Interviewer: The target is a CbiX/SirB N-terminal domain-containing protein from a Leptospiraceae bacterium: MRSNRGFILLDHGSRRAEANAVVEAVAGEIQNRRPDLSVAWAHLEICPPDLRSVVANMAEDGKREIIVHPFMLAPGKHAARDIPGLVATLESEYPQISFRVTAPIGAHPDLATIVLDRAKV

The starting nanobody, numbered sequentially along its chain, is: QVQLQESGGGLVQPGGSLRLSCAASGSTSSIEYMGWYRQVPGKERELVATISIIGSTYFADSARGRFTISRGNAKNTVYLQMNNLKPEDTAVYYCWSRDSDSDDGPTWGQGTQVTVSS

Computed backbone of the complex, before any changes:
Amino acid sequence: MRSNRGFILLDHGSRRAEANAVVEAVAGEIQNRRPDLSVAWAHLEICPPDLRSVVANMAEDGKREIIVHPFMLAPGKHAARDIPGLVATLESEYPQISFRVTAPIGAHPDLATIVLDRAKV
Amino acid sequence: QVQLQESGGGLVQPGGSLRLSCAASGSTSSIEYMGWYRQVPGKERELVATISIIGSTYFADSARGRFTISRGNAKNTVYLQMNNLKPEDTAVYYCWSRDSDSDDGPTWGQGTQVTVSS
């Protein structure tokens, strides 16, 4: 199935490759579960790929809808402002693409399950 | 201080192949990423490909499927294998690195010219 819909996990970015690998691994797992989406990851800053680069690739691929998920538990004041602003800029540059920014992971109920599993309690 | 030395550029016919190499020297133990950008005169540098110290890779759409990136045995050398080259791949190719310890941003090589002409 050729996907018409892009899905981007967006984290802060780190100078540490090991830290950046987390969002990449989760994007891969989502892609495995949803072959109908084109799933990618991006970083707000520091290391490639950045959001602009990933969106450019998806536009080249003919995507008409892009969903951006802030892969963050609690985005700070700057990220909460900067992500909608950056997406708004991209909307003006790619008028053929519909963008949507989801809520971040936040305090999603399933996080308690993950925490307890990691703690083996 | 990291220094980057590129090699492997040149003139090639469309459909041909080139292999670019970049060797890092100096304080290389903190390098987390290496990769390649390219620049056509009058345009900004654009990402071609990156590889992290743990092996994660990323490719611009223009390179995906035609180019591969790899690291040498000591992980201080990165290679860009470019296949099925097209005239639009003509550019100066810059090696690039980023380390974990510096706030100054990435280190750049001097660039190597790749020319694809019919």
């Amino acid at each position: 199935m050729r996907s018409n819909r892009g899905f981007i996990l967006l984290d802060h970015g780190s100078r540490r490759a090991e830290a950046n690998a987390v969002v990449e691994a989760v994007a891969g797992e989502i892609q495995n579960r949803r072959p109908d989406l084109s799933v990618a990851w991006a970083h707000l800053e520091i290391c490639p790929p950045d959001l602009r680069s990933v969106v450019a690739n998806m536009a080249e691929d003919g995507k008409r809808e892009i969903i951006v998920h802030p892969f963050m538990l609690a985005p700070g004041k700057h990220a909460a402002r900067d992500i909608p602003g950056l997406v708004a800029t991209l909307e003006s540059e790619y008028p053929q693409i519909s963008f949507r920014v989801t809520a971040p992971i936040g305090a999603h109920p399933d996080l308690a399950t993950i925490v307890l599993d990691r703690a083996k309690v | 201080q990291v220094q980057l030395q590129e090699s492997g550029g040149g003139l090639v016919q469309p459909g041909g192949s080139l292999r670019l190499s970049c060797a890092a020297s100096g304080s290389t133990s903190s390098i987390e990423y290496m990769g390649w950008y390219r620049q056509v005169p009058g345009k900004e540098r654009e990402l071609v490909a990156t590889i992290s110290i743990i092996g994660s890779t990323y490719f611009a759409d223009s390179a995906r499927g035609r180019f591969t990136i790899s690291r040498g045995n000591a992980k201080n050398t990165v290679y860009l294998q470019m296949n099925n080259l097209k005239p639009e791949d003509t550019a100066v190719y810059y090696c690039w690195s980023r380390d974990s310890d510096s706030d100054d941003g990435p280190t750049w090589g001097q660039g190597t010219q790749v020319t694809v002409s019919s």

Designer: Every structure and binding effect here is a computer prediction, not a measurement.

Interviewer: What does Y33I do in the binder's CDR1?

Designer: It is expected to hurt. Y33 lies against the target's A17 and C47 and hydrogen-bonds to N20. Isoleucine is shorter and has no hydroxyl, so it probably cannot bridge those residues, and the model finds no convincing placement for the binder.

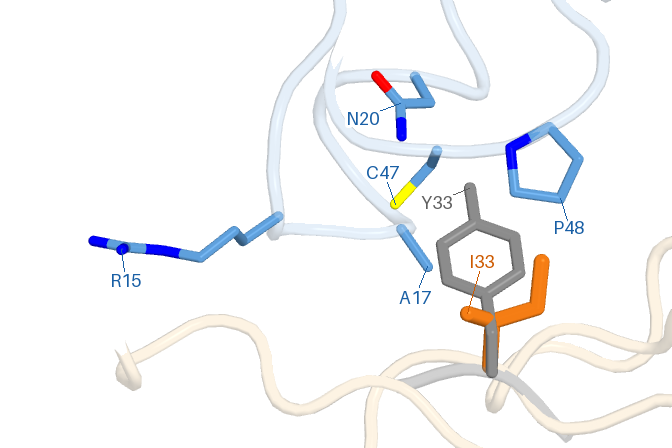
Y33I laid onto the earlier pose near R15, A17, N20, C47 and P48, with the old side chain gray, the new one orange and target residues blue. Here and below, any dashes link polar atoms that lie close in one sampled model; the discussion ignores those that don't recur across predictions.

Interviewer: What about F59I in CDR2 together with W96S in CDR3?

Designer: The pair is predicted to bind worse, with no reliable pose. F59 only grazes the target's N57, while W96 rests on P48. Aromatic rings stack well against proline, so losing the tryptophan is a plausible cause, but this design cannot separate the edits.

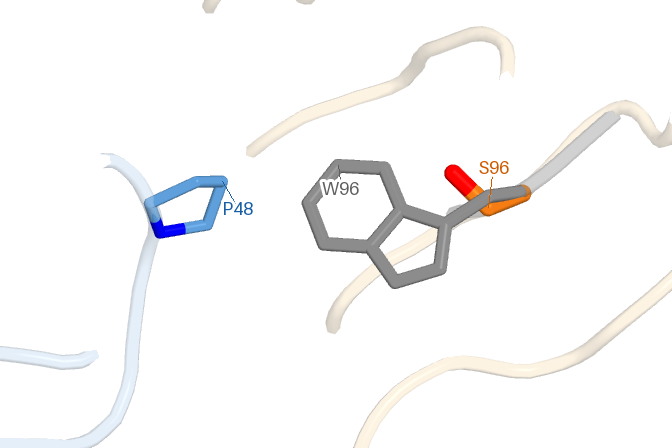
W96S laid onto the earlier pose beside the target's P48.

Interviewer: And Y58F, in CDR2?

Designer: Predicted binding is greatly improved, and this becomes the incumbent. The tyrosine contacts the target's W41, P49 and V54 and hydrogen-bonds to N57. Phenylalanine gives up that bond and the W41 contact, keeps P49 and V54, and adds S53. Elsewhere, the binder's E32 picks up the target's R15. My inference is that without its hydroxyl, the ring settles more comfortably on this largely nonpolar patch.

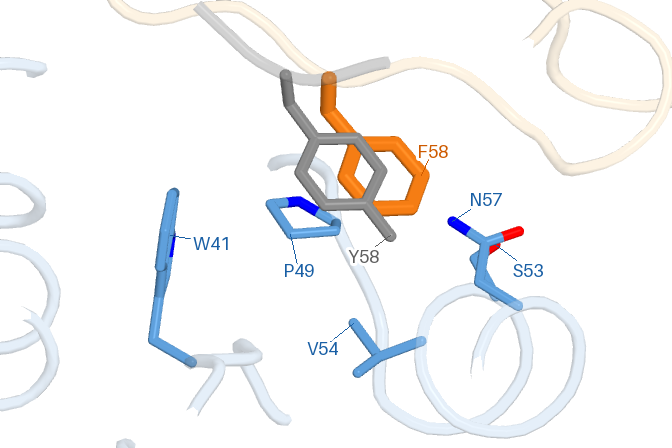
Y58F among the target's W41, P49, S53, V54 and N57.

Interviewer: With F58 in place, how do S56L and F58L fare?

Designer: That design is expected to be a much weaker binder. Leucine at CDR2 position 56 cannot make serine's hydrogen bond to the target's E24, and leucine at 58 removes the ring from P49, S53 and V54. The pose becomes uncertain, and either edit could be responsible.

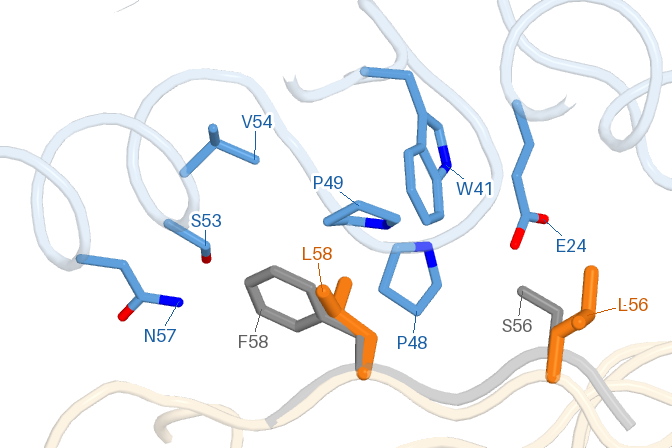
S56L and F58L laid onto the earlier pose near the target's E24, W41, P49, S53 and V54.

Interviewer: What happens with F58V alone?

Designer: It is expected to hurt badly, and the binder has no dependable placement. Valine is hydrophobic but probably too short to cover the target's P49, S53 and V54. The patch seems to need the breadth of a ring.

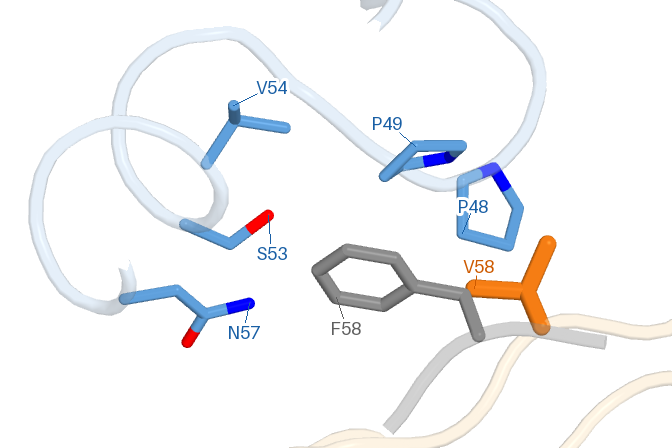
F58V near the target's P48, P49, S53, V54 and N57.

Interviewer: How about W96M?

Designer: Predicted binding is sharply reduced, and the model cannot settle on a pose. This time the tryptophan changes alone. Methionine is nonpolar but flexible, and I infer that it makes a poor substitute for a broad, flat face against the target's P48.

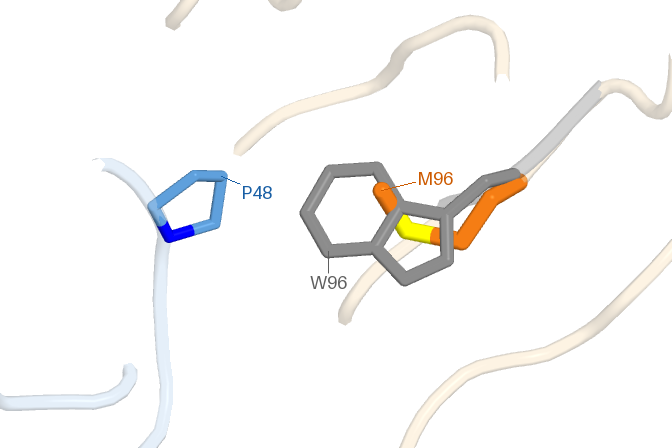
W96M laid onto the earlier pose beside the target's P48.

Interviewer: Also in CDR3, what does R98Q do?

Designer: The design is predicted to bind worse. R98 hydrogen-bonds to the backbone of the target's I46 and lies along I46 and C47. Glutamine loses the bond and merely brushes R15, I46 and C47, probably because it is too short to lie along that loop.

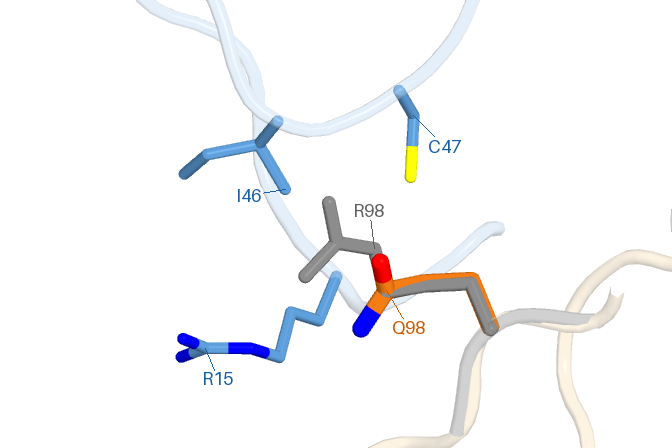
R98Q beside the target's R15, I46 and C47.

Interviewer: And E32P combined with R98G?

Designer: Together they are expected to hurt a great deal, leaving no trustworthy pose. E32, in CDR1, touches the target's R15 and R16 and hydrogen-bonds to the backbone of A17. Proline has no polar side chain and constrains the loop, while glycine removes the side chain lying against I46 and C47. Their shares of the loss are unknown.

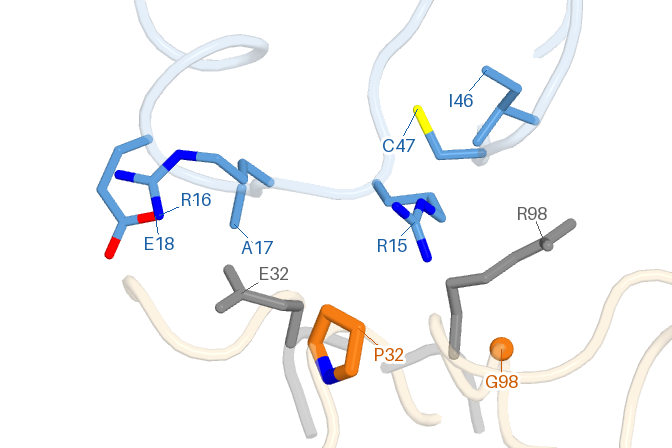
E32P and R98G near the target's R15, R16, A17, E18, I46 and C47.

Interviewer: What comes of S102T in CDR3?

Designer: Predicted binding is essentially unchanged, so the incumbent stays. Serine has only slight contact with the target's R15. With threonine, the backbone hydrogen-bonds to R15, but the binder's E32 loses touch with that arginine. The changes may offset each other.

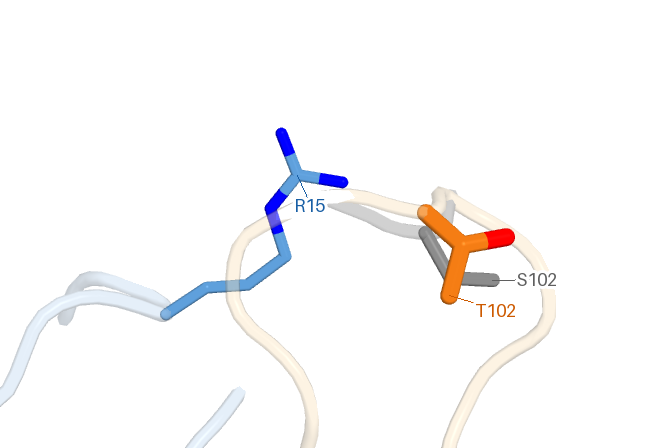
S102T beside the target's R15.

Interviewer: What about E32Y with F58G?

Designer: This is expected to be a far weaker binder, and its placement is unresolved. Tyrosine replaces the acid beside the target's R15, R16 and A17 with a bulky neutral ring, and glycine strips the cover from P49, S53 and V54. Given the valine result, F58G could be enough to explain it, so we learn little about E32Y.

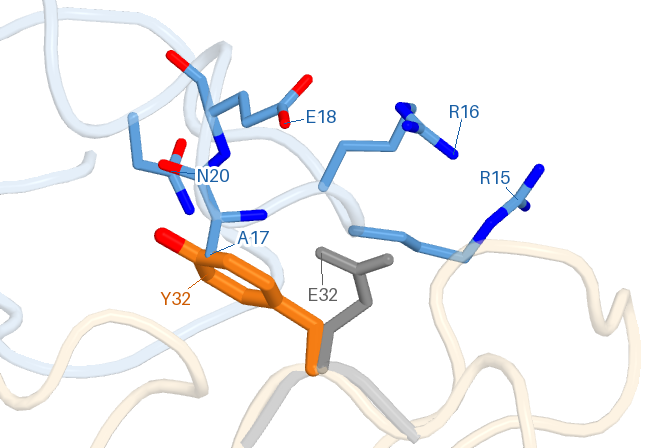
E32Y laid onto the earlier pose near the target's R15, R16, A17, E18 and N20.

Interviewer: How does S56R do?

Designer: Predicted binding is reduced. Serine hydrogen-bonds to the target's E24, whereas arginine forms a salt bridge with it and lies against both E24 and A21. Those contacts look favorable and do not explain the result. Perhaps confining a long, charged side chain costs more than the bridge returns.

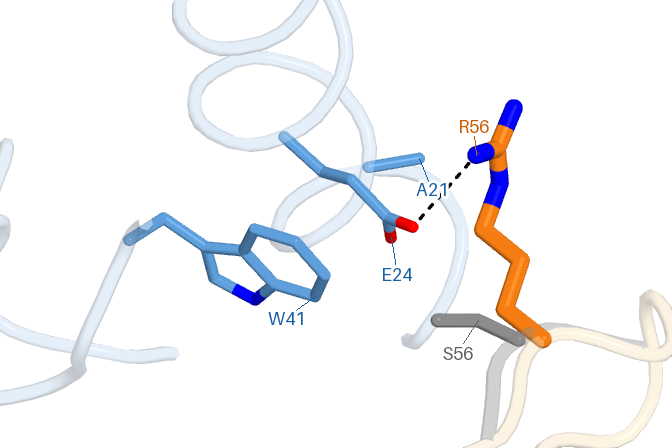
S56R near the target's A21, E24 and W41.

Interviewer: Nearby in CDR2, what about I54L?

Designer: It is expected to help, and the incumbent now carries L54 along with F58. In the previous incumbent, isoleucine contacts only the target's A17, while leucine reaches both A17 and E18. Branching farther from the backbone may let the same bulk fit this helix better.

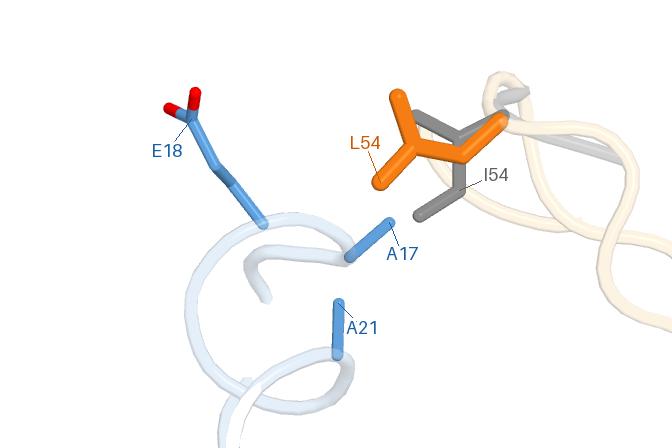
I54L near the target's A17, E18 and A21.

Interviewer: What do Y33E and D99P do together?

Designer: The design is predicted to bind much worse, without a credible pose. Glutamate puts a charge where the ring meets the target's A17 and C47 and bonds to N20. D99 has only marginal contact with the target's R15, but proline could reshape CDR3, so neither edit can be singled out.

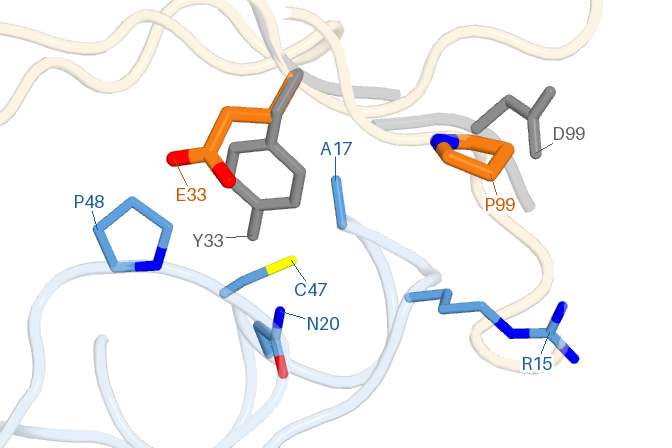
Y33E and D99P laid onto the earlier pose near the target's R15, A17, N20, C47 and P48.

Interviewer: And E32D with S56T?

Designer: This is expected to be a stronger binder, and both edits join the incumbent. D32 keeps the hydrogen bond to the target's A17 backbone and now sits against A17 instead of R15 and R16. T56 keeps the bond to E24 and adds packing against E24 and W41. The binder's D61 also loses its packing contact with the target's E60, a like charge. Preserving both bonds with a snugger fit may be the benefit, though neither edit is tested alone.

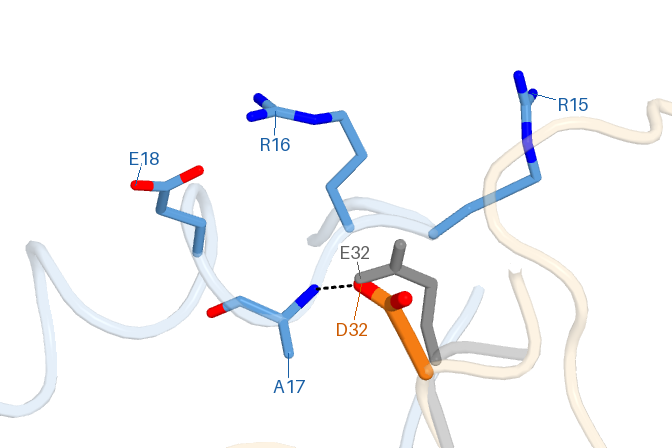
E32D near the target's R15, R16, A17 and E18.

Interviewer: From that incumbent, what does Y33L do?

Designer: It is expected to hurt severely, and the model loses confidence in the pose. Leucine offers nonpolar surface for the target's A17 and C47 but has neither a ring nor a way to bond to N20. As with isoleucine, hydrophobicity alone seems insufficient.

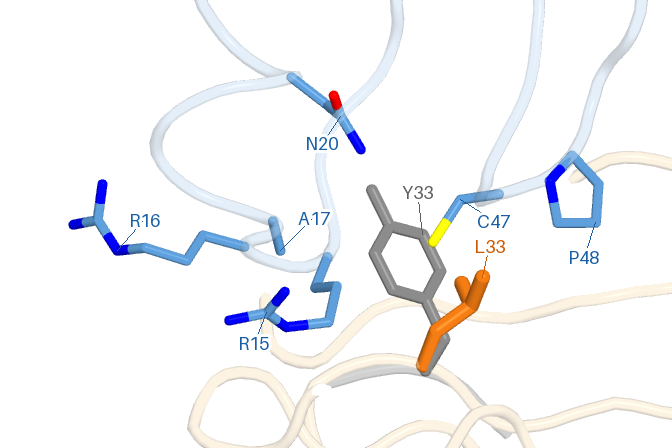
Y33L laid onto the earlier pose near the target's R15, R16, A17, N20, C47 and P48.

Interviewer: What about Y33F paired with S102R?

Designer: Predicted binding is greatly reduced, with no well-defined pose. Phenylalanine keeps the ring but lacks the hydroxyl for the target's N20. In this incumbent, S102 makes a backbone hydrogen bond to the target's R15, and arginine would bring another positive charge there. Either could do harm, so this does not establish that the hydroxyl is essential.

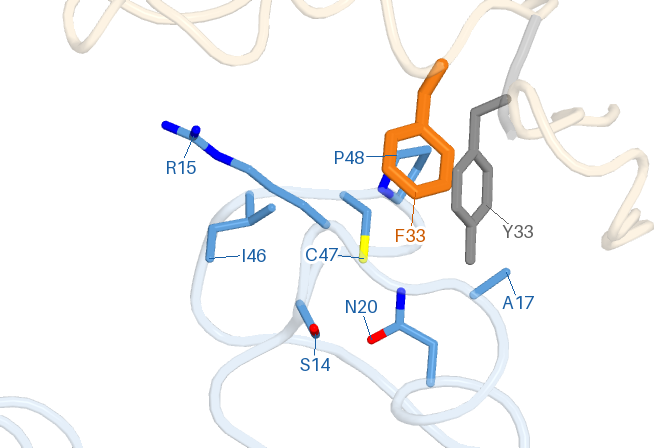
Y33F near the target's S14, R15, A17, N20, I46, C47 and P48.

Interviewer: And Y33T?

Designer: It is predicted to bind far worse, again with an unreliable placement. Threonine has a hydroxyl, but so close to the backbone that it probably cannot reach the target's N20. It also offers little surface for A17 and C47.

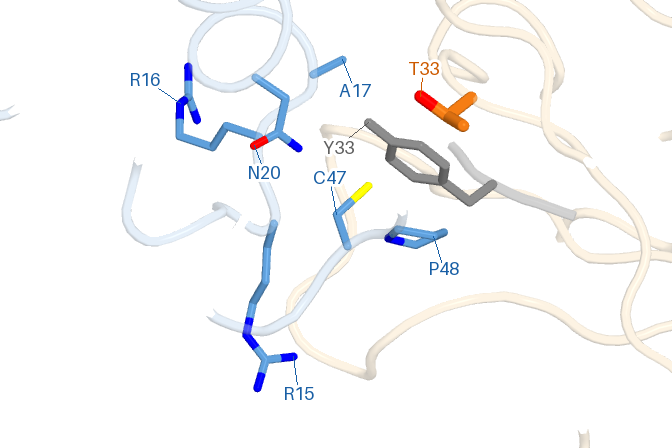
Y33T near the target's R15, R16, A17, N20, C47 and P48.

Interviewer: How does R98K fare?

Designer: It is expected to be a much weaker binder. Here R98 lies against the target's I46 and C47, though without its earlier hydrogen bond, and lysine hardly meets either residue. The binder's framework L47 also loses the target's P48, while its D61 returns against the target's E60. Since lysine keeps the charge, arginine's reach and flat tip seem to be what count.

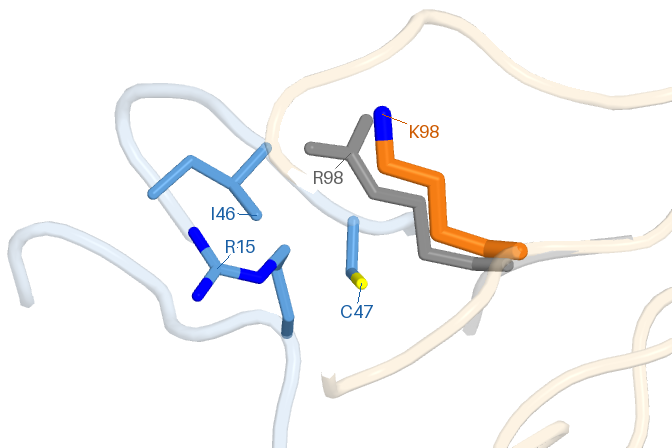
R98K beside the target's R15, I46 and C47.

Interviewer: What does T50L do in CDR2?

Designer: Predicted binding falls steeply, and no convincing pose emerges. T50 sits against the target's P48, as do the binder's L47 and W96. The larger leucine may crowd that shared space.

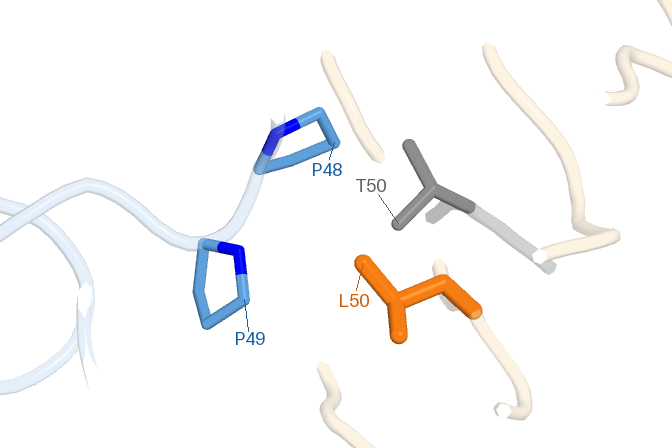
T50L beside the target's P48 and P49.

Interviewer: Which design is best overall?

Designer: The one carrying E32D, I54L, S56T and Y58F. It is predicted to bind far better than the start, with moderate confidence in the modelled interface.

Its sequence is: QVQLQESGGGLVQPGGSLRLSCAASGSTSSIDYMGWYRQVPGKERELVATISILGTTFFADSARGRFTISRGNAKNTVYLQMNNLKPEDTAVYYCWSRDSDSDDGPTWGQGTQVTVSS

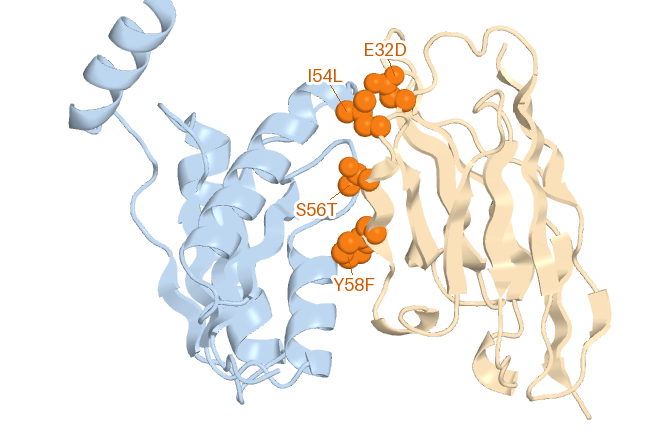
The final complex, with the target pale blue, the binder pale orange and the side chains that differ from the start as orange spheres.

Interviewer: So what does this target want from a binder?

Designer: The predictions favor aromatic rings at three binder positions: Y33 against the target's A17, C47 and N20, F58 over P49, S53 and V54, and W96 on P48. They also favor a small T50 beside P48 and arginine at 98 along I46 and C47.

At the target's helix from A17 to E24, they favor leucine at binder position 54 and, as a pair, the short hydrogen-bonding D32 and T56. Around the edges, the binder's S100, S102 and D103 engage the target's R15, and its F59, D61 and R64 engage N57, with R64 also forming a salt bridge to the target's D61. Those edge contacts are mostly untested individually.

The predictions argue against replacing the three rings with nonaromatic side chains, shortening R98, or putting leucine at 50 or arginine at 56. Fit appears to matter more than adding polar bonds: the largest predicted gain gives up a hydrogen bond, while the design that adds a salt bridge to E24 is expected to bind worse.